The surface covered by this nanobody was a largely helical face of suppressor of RPS4-RLD 1-like isoform X1 from Hibiscus syriacus, possibly a single domain of the protein. Aromatic and small nonpolar residues lay there beside acidic and basic side chains. Every structure and binding outcome described here came from computation, and none from experiment.

Target sequence: MLQMLKEDPTNPGSLILRGTAYALQREPEAAIADFTKTIQSKPSAVEAWRRRGRAQATLRKFIETIEDLTAALGFEPDSADILHERDSFFNPSL

Starting nanobody: DVQLQASGGGSVQAGGSLRLSCVASQNILRIINMGWYRQVPGSQRERVALIVLGLPDYAGSVEGRFTISRDNAKNSIYLQMNNLKPEDSAVYYCRAVGLKSYWGQGTQVTVSS

In silico complex, binder last:
Amino acid sequence: MLQMLKEDPTNPGSLILRGTAYALQREPEAAIADFTKTIQSKPSAVEAWRRRGRAQATLRKFIETIEDLTAALGFEPDSADILHERDSFFNPSL
Amino acid sequence: DVQLQASGGGSVQAGGSLRLSCVASQNILRIINMGWYRQVPGSQRERVALIVLGLPDYAGSVEGRFTISRDNAKNSIYLQMNNLKPEDSAVYYCRAVGLKSYWGQGTQVTVSS
Repeated sequence: MLQMLKEDPTNPGSLILRGTAYALQREPEAAIADFTKTIQSKPSAVEAWRRRGRAQATLRKFIETIEDLTAALGFEPDSADILHERDSFFNPSL
Repeated sequence: DVQLQASGGGSVQAGGSLRLSCVASQNILRIINMGWYRQVPGSQRERVALIVLGLPDYAGSVEGRFTISRDNAKNSIYLQMNNLKPEDSAVYYCRAVGLKSYWGQGTQVTVSS
């Protein structure tokens, strides 16, 4: 079986797995790039939005985190988990 | 709060076209998620088309036939519906999701064989 790909993988599941591995290795820029590719090919991939948001937060890019989590809510507007995660990045004391 | 006003529904023969509009009561620049849902009696509302951070996404049943667009200057989103089928008959709702979630009132689309 030929496994060689001439270009970056476009499979959303494979890109999410690779991006997640980059994030666990503390390489958030590479993780963001893979999650961004996933989002561009499949905007309905809610997990990619959530994981990109978390990776943005490790870079202290909290506006981008809130935007990514809000984008995930576009597809799952009533998700208590996503709402709670987004709320954790708001700080009323600020 | 944002109020959403949907319009443009009507009756059309199969193969025809309609364009739905949804106007918001205030500036939508900060509302990054807007889209269209539809509902037939007795079923759940189903997602038809969204624009999320500028990226359009379509239900498989309408892809290639429907086009969502957004005009921030007019505080509006649109749904261009081409090659309509009887299965597209439903009440169509617009929705905005930001810090809060808002629904418009529905507009009826009826497609005759």

Residues were numbered sequentially along each chain, without an antibody numbering scheme. Initially, the nanobody's CDR2 covered Pro43, Trp49, Ala71 and Phe75 of the target. CDR1 lay against target Glu67, Thr70 and Gly74, while CDR3 reached Leu73, Pro77, Arg86 and Phe90. Each mutant was made from the running best and compared with it.

The CDR2 mutation L53K was predicted to strengthen binding. Leucine had rested against Trp49 and Ala71 of the target. Lysine kept the tryptophan contact and formed salt bridges with target Glu67 and Asp68, which apparently outweighed the nearby positive charge of target Arg52. Its hydrocarbon stem and charged tip suited a site where a ring bordered acids, and the mutant became the running best.

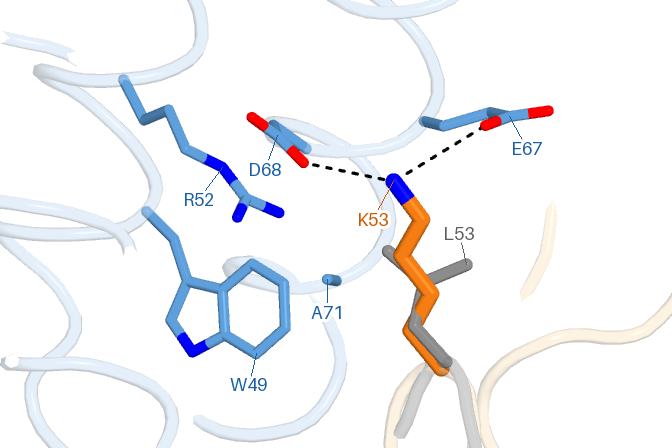
L53K near target Trp49, Arg52, Glu67 and Asp68, with the old side chain gray, the new one orange and target residues blue. The close-ups each come from a single predicted structure, whose polar contacts are dashed; only those that persist from model to model count as bonds in the text.

In CDR3, L99R was expected to reduce affinity. Arginine, like leucine, touched target Phe90 and hydrogen-bonded through its backbone to target Arg86. Elsewhere some contacts formed, but binder Asn33 left target Gly74 and binder Val97 left target Leu73. These shifts may have mattered more than the side chain itself, and Leu99 stayed.

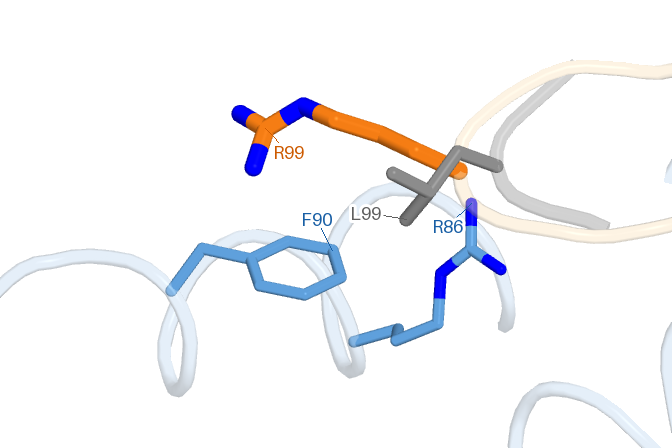
L99R beside target Arg86 and Phe90.

R95Y, at the base of CDR3, was predicted to weaken binding. Tyrosine retained arginine's contact with target Pro77, added Gly74 and hydrogen-bonded to the backbone of Leu73. However, binder Ile32, Asn33 and Leu55 lost their contacts with target Thr70, Gly74 and Ile39, respectively. The rigid ring may have gained its local fit at the expense of the other loops, and it was not kept.

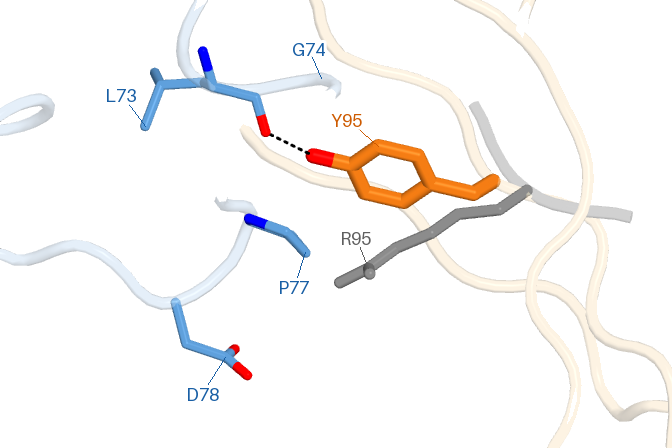
R95Y with target Leu73, Gly74 and Pro77.

With L99P, predicted affinity fell sharply. The backbone hydrogen bond to target Arg86 survived, but the contact with Phe90 disappeared. Proline was probably too compact to reach that ring and may also have constrained CDR3, so leucine remained.

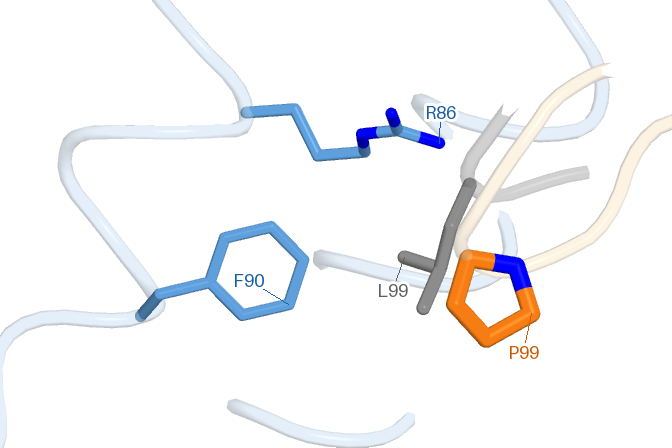
L99P near target Arg86 and Phe90.

Together, K53R and D57S in CDR2 and L99Y in CDR3 were expected to reduce affinity. Arginine preserved the salt bridges to target Glu67 and Asp68 and also touched Ala71. Serine still met target Phe75, and tyrosine still engaged Arg86 and Phe90. These nearly unchanged contacts did not explain the decline, and all three mutations were dropped.

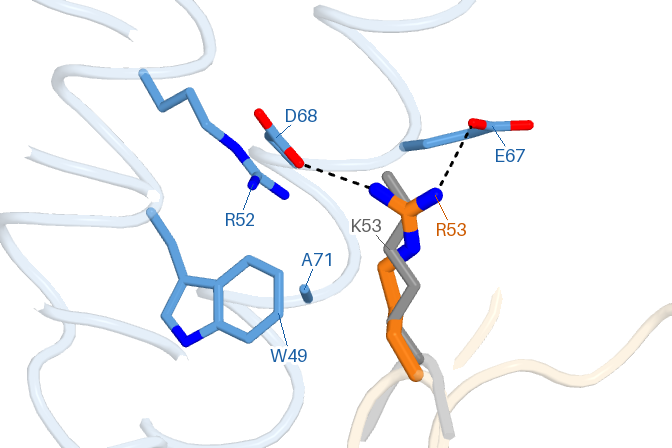
K53R among target Trp49, Arg52, Glu67, Asp68 and Ala71.

V97L in CDR3 was predicted to enhance affinity. Valine had touched only Leu73 of the target, whereas the longer leucine spanned Leu73 and Pro77, plausibly burying more nonpolar surface. Binder Arg47 also met target Phe75, and binder Leu50 reached Gly74. The running best now carried L53K and V97L.

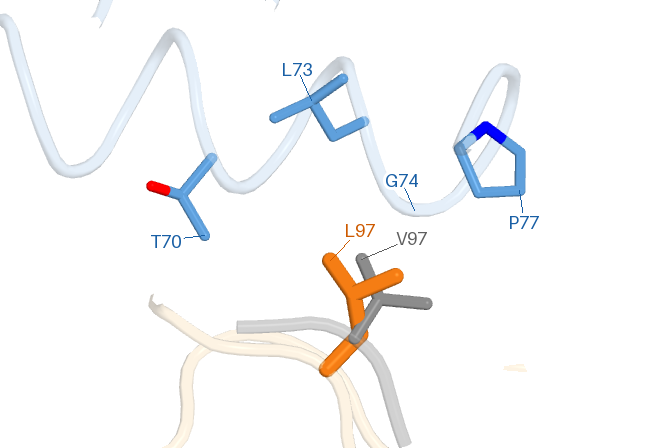
V97L beside target Leu73, Gly74 and Pro77.

Combining L50V and V52Y in CDR2 with L97T in CDR3 was predicted to weaken binding greatly. The original side chains had covered target Trp49, Ala71, Leu73, Gly74, Phe75 and Pro77, but the mutant could not be placed reliably. Shortening one hydrophobic residue, enlarging another and making a third polar may have spoiled the fit, though their effects could not be separated. None was retained.

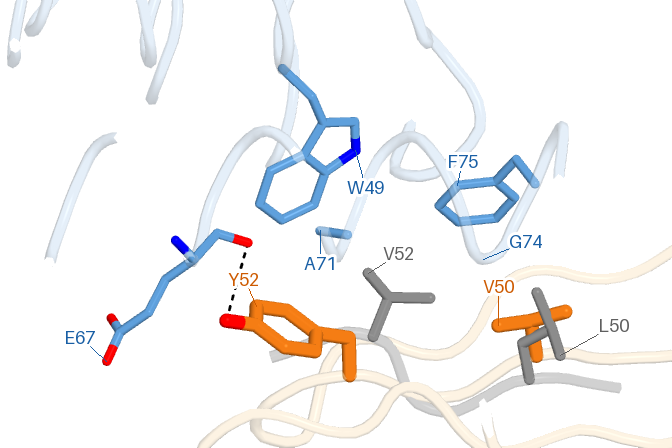
V52Y and L50V near target Trp49, Ala71, Gly74 and Phe75.

L99R, now made alongside Leu97, was again expected to reduce affinity. Arginine maintained leucine's contact with target Phe90 and regained the backbone hydrogen bond to Arg86, while binder Arg47 lost target Phe75. Placing a positive charge near Arg86 may have carried a cost in this setting, and Leu99 was kept.

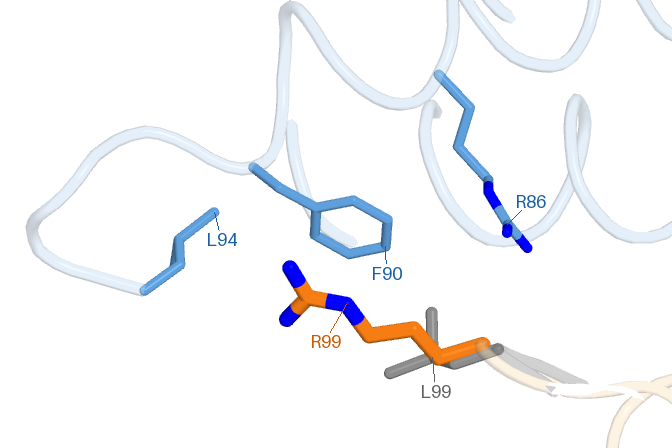
L99R with target Arg86, Phe90 and Leu94.

The CDR1 mutation N33F left predicted binding essentially unchanged. Asparagine had hydrogen-bonded to the backbone of target Thr70 and touched Gly74, whereas phenylalanine lay over Gly74 and Phe75. Binder Arg95 gained a hydrogen bond to the Gly74 backbone, but binder Arg47 and Leu50 lost contacts. Gains and losses seemed to cancel, and the running best stood.

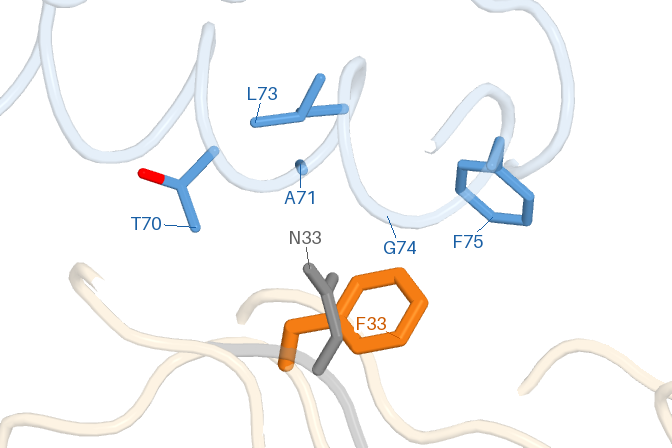
N33F beside target Thr70, Gly74 and Phe75.

D57G in CDR2 was expected to reduce affinity severely. Aspartate had leaned on target Phe75, and with glycine the modelled placement became uncertain. So modest a contact hardly accounted for this, suggesting that Asp57 might also support the shape of CDR2. It stayed in place.

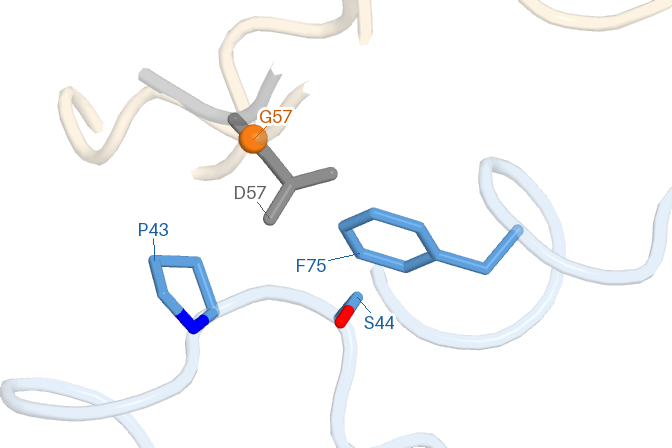
D57G near target Pro43, Ser44 and Phe75.

For N33L in CDR1 with K53L and L55P in CDR2, binding was predicted to be much weaker. No dependable complex emerged. The mutations removed the side chains that hydrogen-bonded to target Thr70, paired with Glu67 and Asp68, and covered Ile39, Pro43 and Trp49. Any of these losses could have contributed, and the set was discarded.

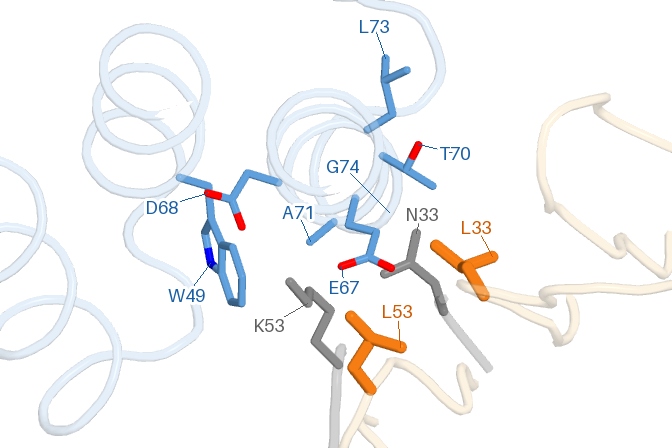
K53L and N33L with target Trp49, Glu67, Asp68, Thr70 and Gly74.

Substituting tyrosine in CDR2, L50Y, was predicted to weaken binding substantially. Both residues touched Gly74 and Phe75 of the target, so the contacts offered no explanation. The broader ring may have been hard to accommodate, and Leu50 remained.

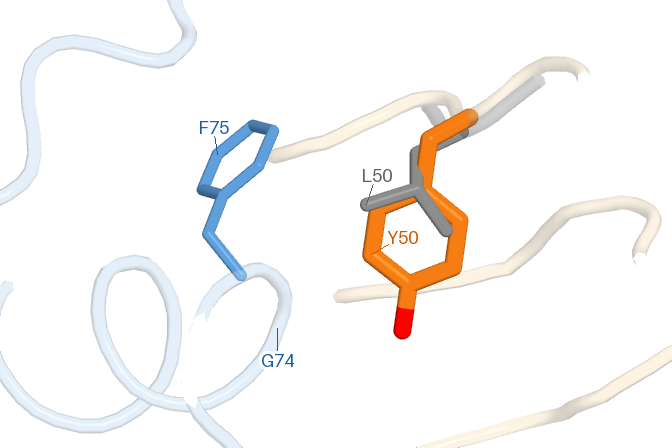
L50Y against target Gly74 and Phe75.

N33F, L97V and L99R together were expected to enhance affinity. Phenylalanine exchanged the hydrogen bond to target Thr70 for a spread over Ala71, Gly74 and Phe75. The restored valine moved from target Leu73 and Pro77 to Gly74, and Arg99 engaged Arg86 through its backbone while touching Phe90. Binder Arg95 also hydrogen-bonded to the Gly74 backbone.

This mutant became the running best, although none of its mutations had looked favorable separately. It differed from the first L99R mutant only by Phe33, so the ring evidently helped in the presence of Val97 and Arg99. One inference was that the exposed helix surface at target Gly74 suited a flat side chain when its neighbors allowed.

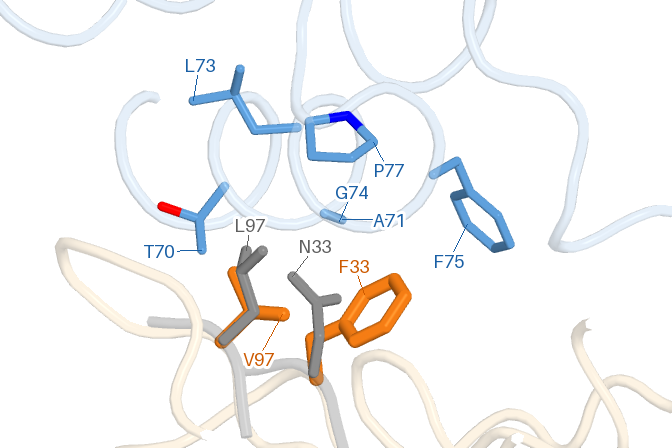
N33F and L97V along target Ala71, Leu73, Gly74, Phe75 and Pro77.

K53F in CDR2 brought a large loss of predicted affinity. Lysine had lain along target Trp49 and paired with Glu67 and Asp68, whereas the phenylalanine mutant had no trustworthy position on the target. Since uncharged leucine had been accommodated at the start, the ring's bulk probably compounded the loss of the salt bridges. Lys53 was retained.

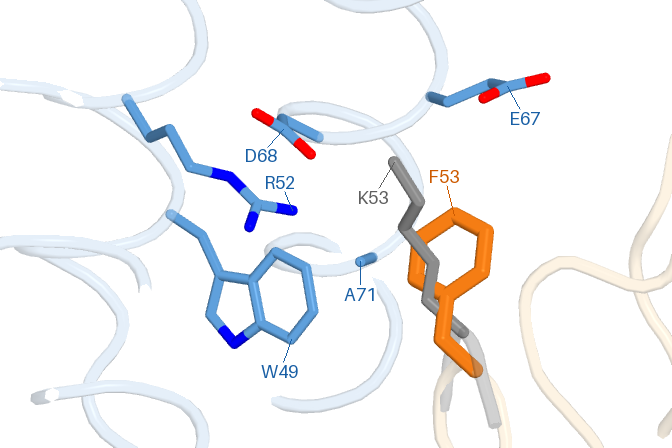
K53F near target Trp49, Arg52, Glu67 and Asp68.

F33I in CDR1, joined by L55Y and D57Q in CDR2, was expected to reduce affinity markedly. Phe33 had covered target Ala71, Gly74 and Phe75, Leu55 had met Ile39 and Pro43, and Asp57 had touched Pro43. The new arrangement was too uncertain to interpret or to blame on one mutation, and the running best was unchanged.

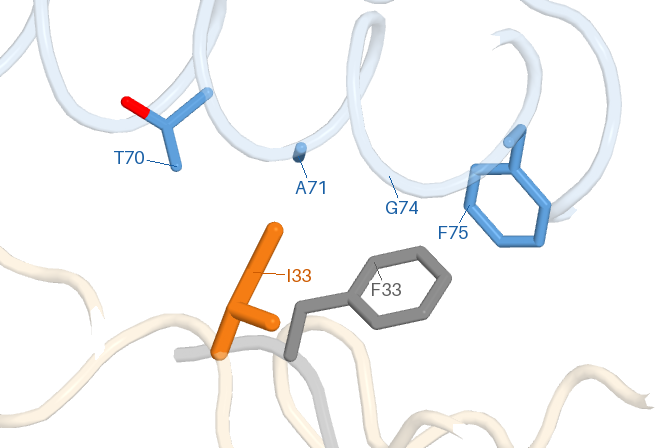
F33I beside target Ala71, Gly74 and Phe75.

The mutant with F33H in CDR1 and G98N and R99L in CDR3 was predicted to bind far more weakly. Histidine still touched target Gly74 and Phe75 but replaced the nonpolar contact at Ala71 with a hydrogen bond to its backbone. Both CDR3 residues kept their backbone bonds to target Arg86, yet Leu99 missed Phe90. Poorer nonpolar burial or strain from replacing glycine were possible causes, and the mutations were set aside.

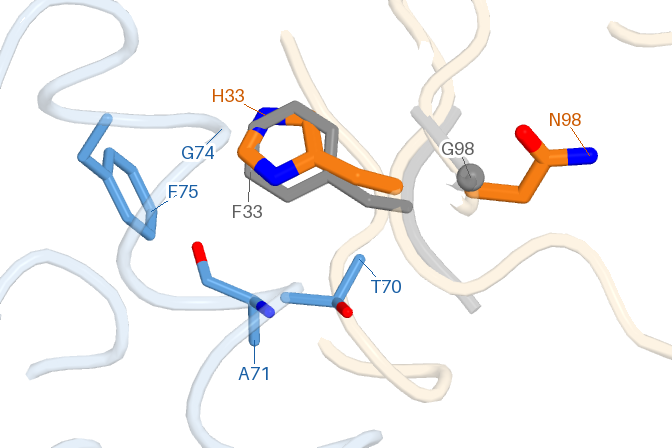
F33H and G98N, with target Thr70, Ala71, Gly74 and Phe75.

D57V was predicted to weaken binding greatly. Valine kept aspartate's contact with target Pro43 and added Phe75, but binder Phe33 lost Ala71 and Phe75, and binder Leu50 also lost Phe75. As with glycine, replacing aspartate appeared to unsettle the wider interface, so Asp57 stayed.

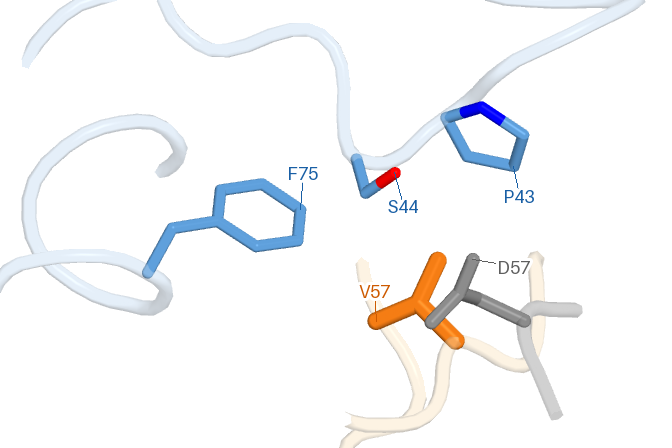
D57V near target Pro43, Ser44 and Phe75.

I32K, V52L and G98E, one in each CDR, were expected to cause a steep drop in affinity. Ile32 had contacted target Glu67, Thr70 and Ala71, Val52 had nestled among Trp49, Ala71 and Phe75, and the Gly98 backbone had bonded to Arg86. Although the new charges might have complemented Glu67 and Arg86, no credible binding mode was found. Crowding was a possible cause, and the mutant was not adopted.

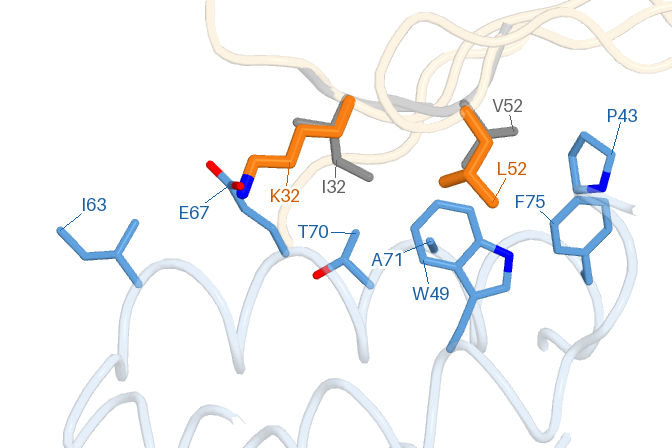
V52L and I32K laid onto the earlier design's pose, near target Trp49, Glu67, Thr70, Ala71 and Phe75.

The best design overall carried N33F, L53K and L99R relative to the start. It had a confidently modelled interface and was predicted to bind much more strongly than the starting nanobody.

Final nanobody: DVQLQASGGGSVQAGGSLRLSCVASQNILRIIFMGWYRQVPGSQRERVALIVKGLPDYAGSVEGRFTISRDNAKNSIYLQMNNLKPEDSAVYYCRAVGRKSYWGQGTQVTVSS

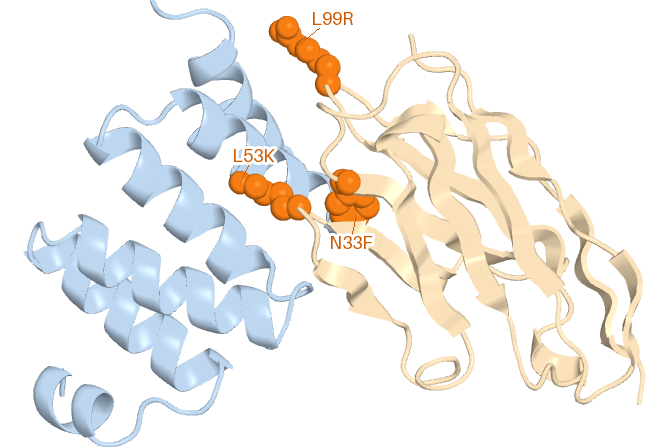
The final complex, with the target pale blue, the binder pale orange and side chains that differ from the start as orange spheres.

For this target, the predictions favored nonpolar coverage of Ala71, Gly74 and Phe75, flanked by specific polar contacts. The binder supplied that coverage through Ile32, a flat ring at 33 and aliphatic residues at 50 and 52, with Leu55 extending to target Ile39 and Pro43. Position 53 called for a long, positive side chain, preferably lysine, to pass target Trp49 and reach Glu67 and Asp68. Asp57 was best preserved. In CDR3, the favored arrangement had Arg95 and Val97 at target Gly74, the backbone of residues 98 and 99 bonded to Arg86, and a side chain at 99 long enough to reach Phe90.

The predictions argued against tyrosine at binder position 50 or 95, phenylalanine at 53, glycine or valine at 57 and proline at 99. They also favored choosing positions 33, 97 and 99 together, since Arg99 was part of an improvement only in the company of Phe33 and Val97.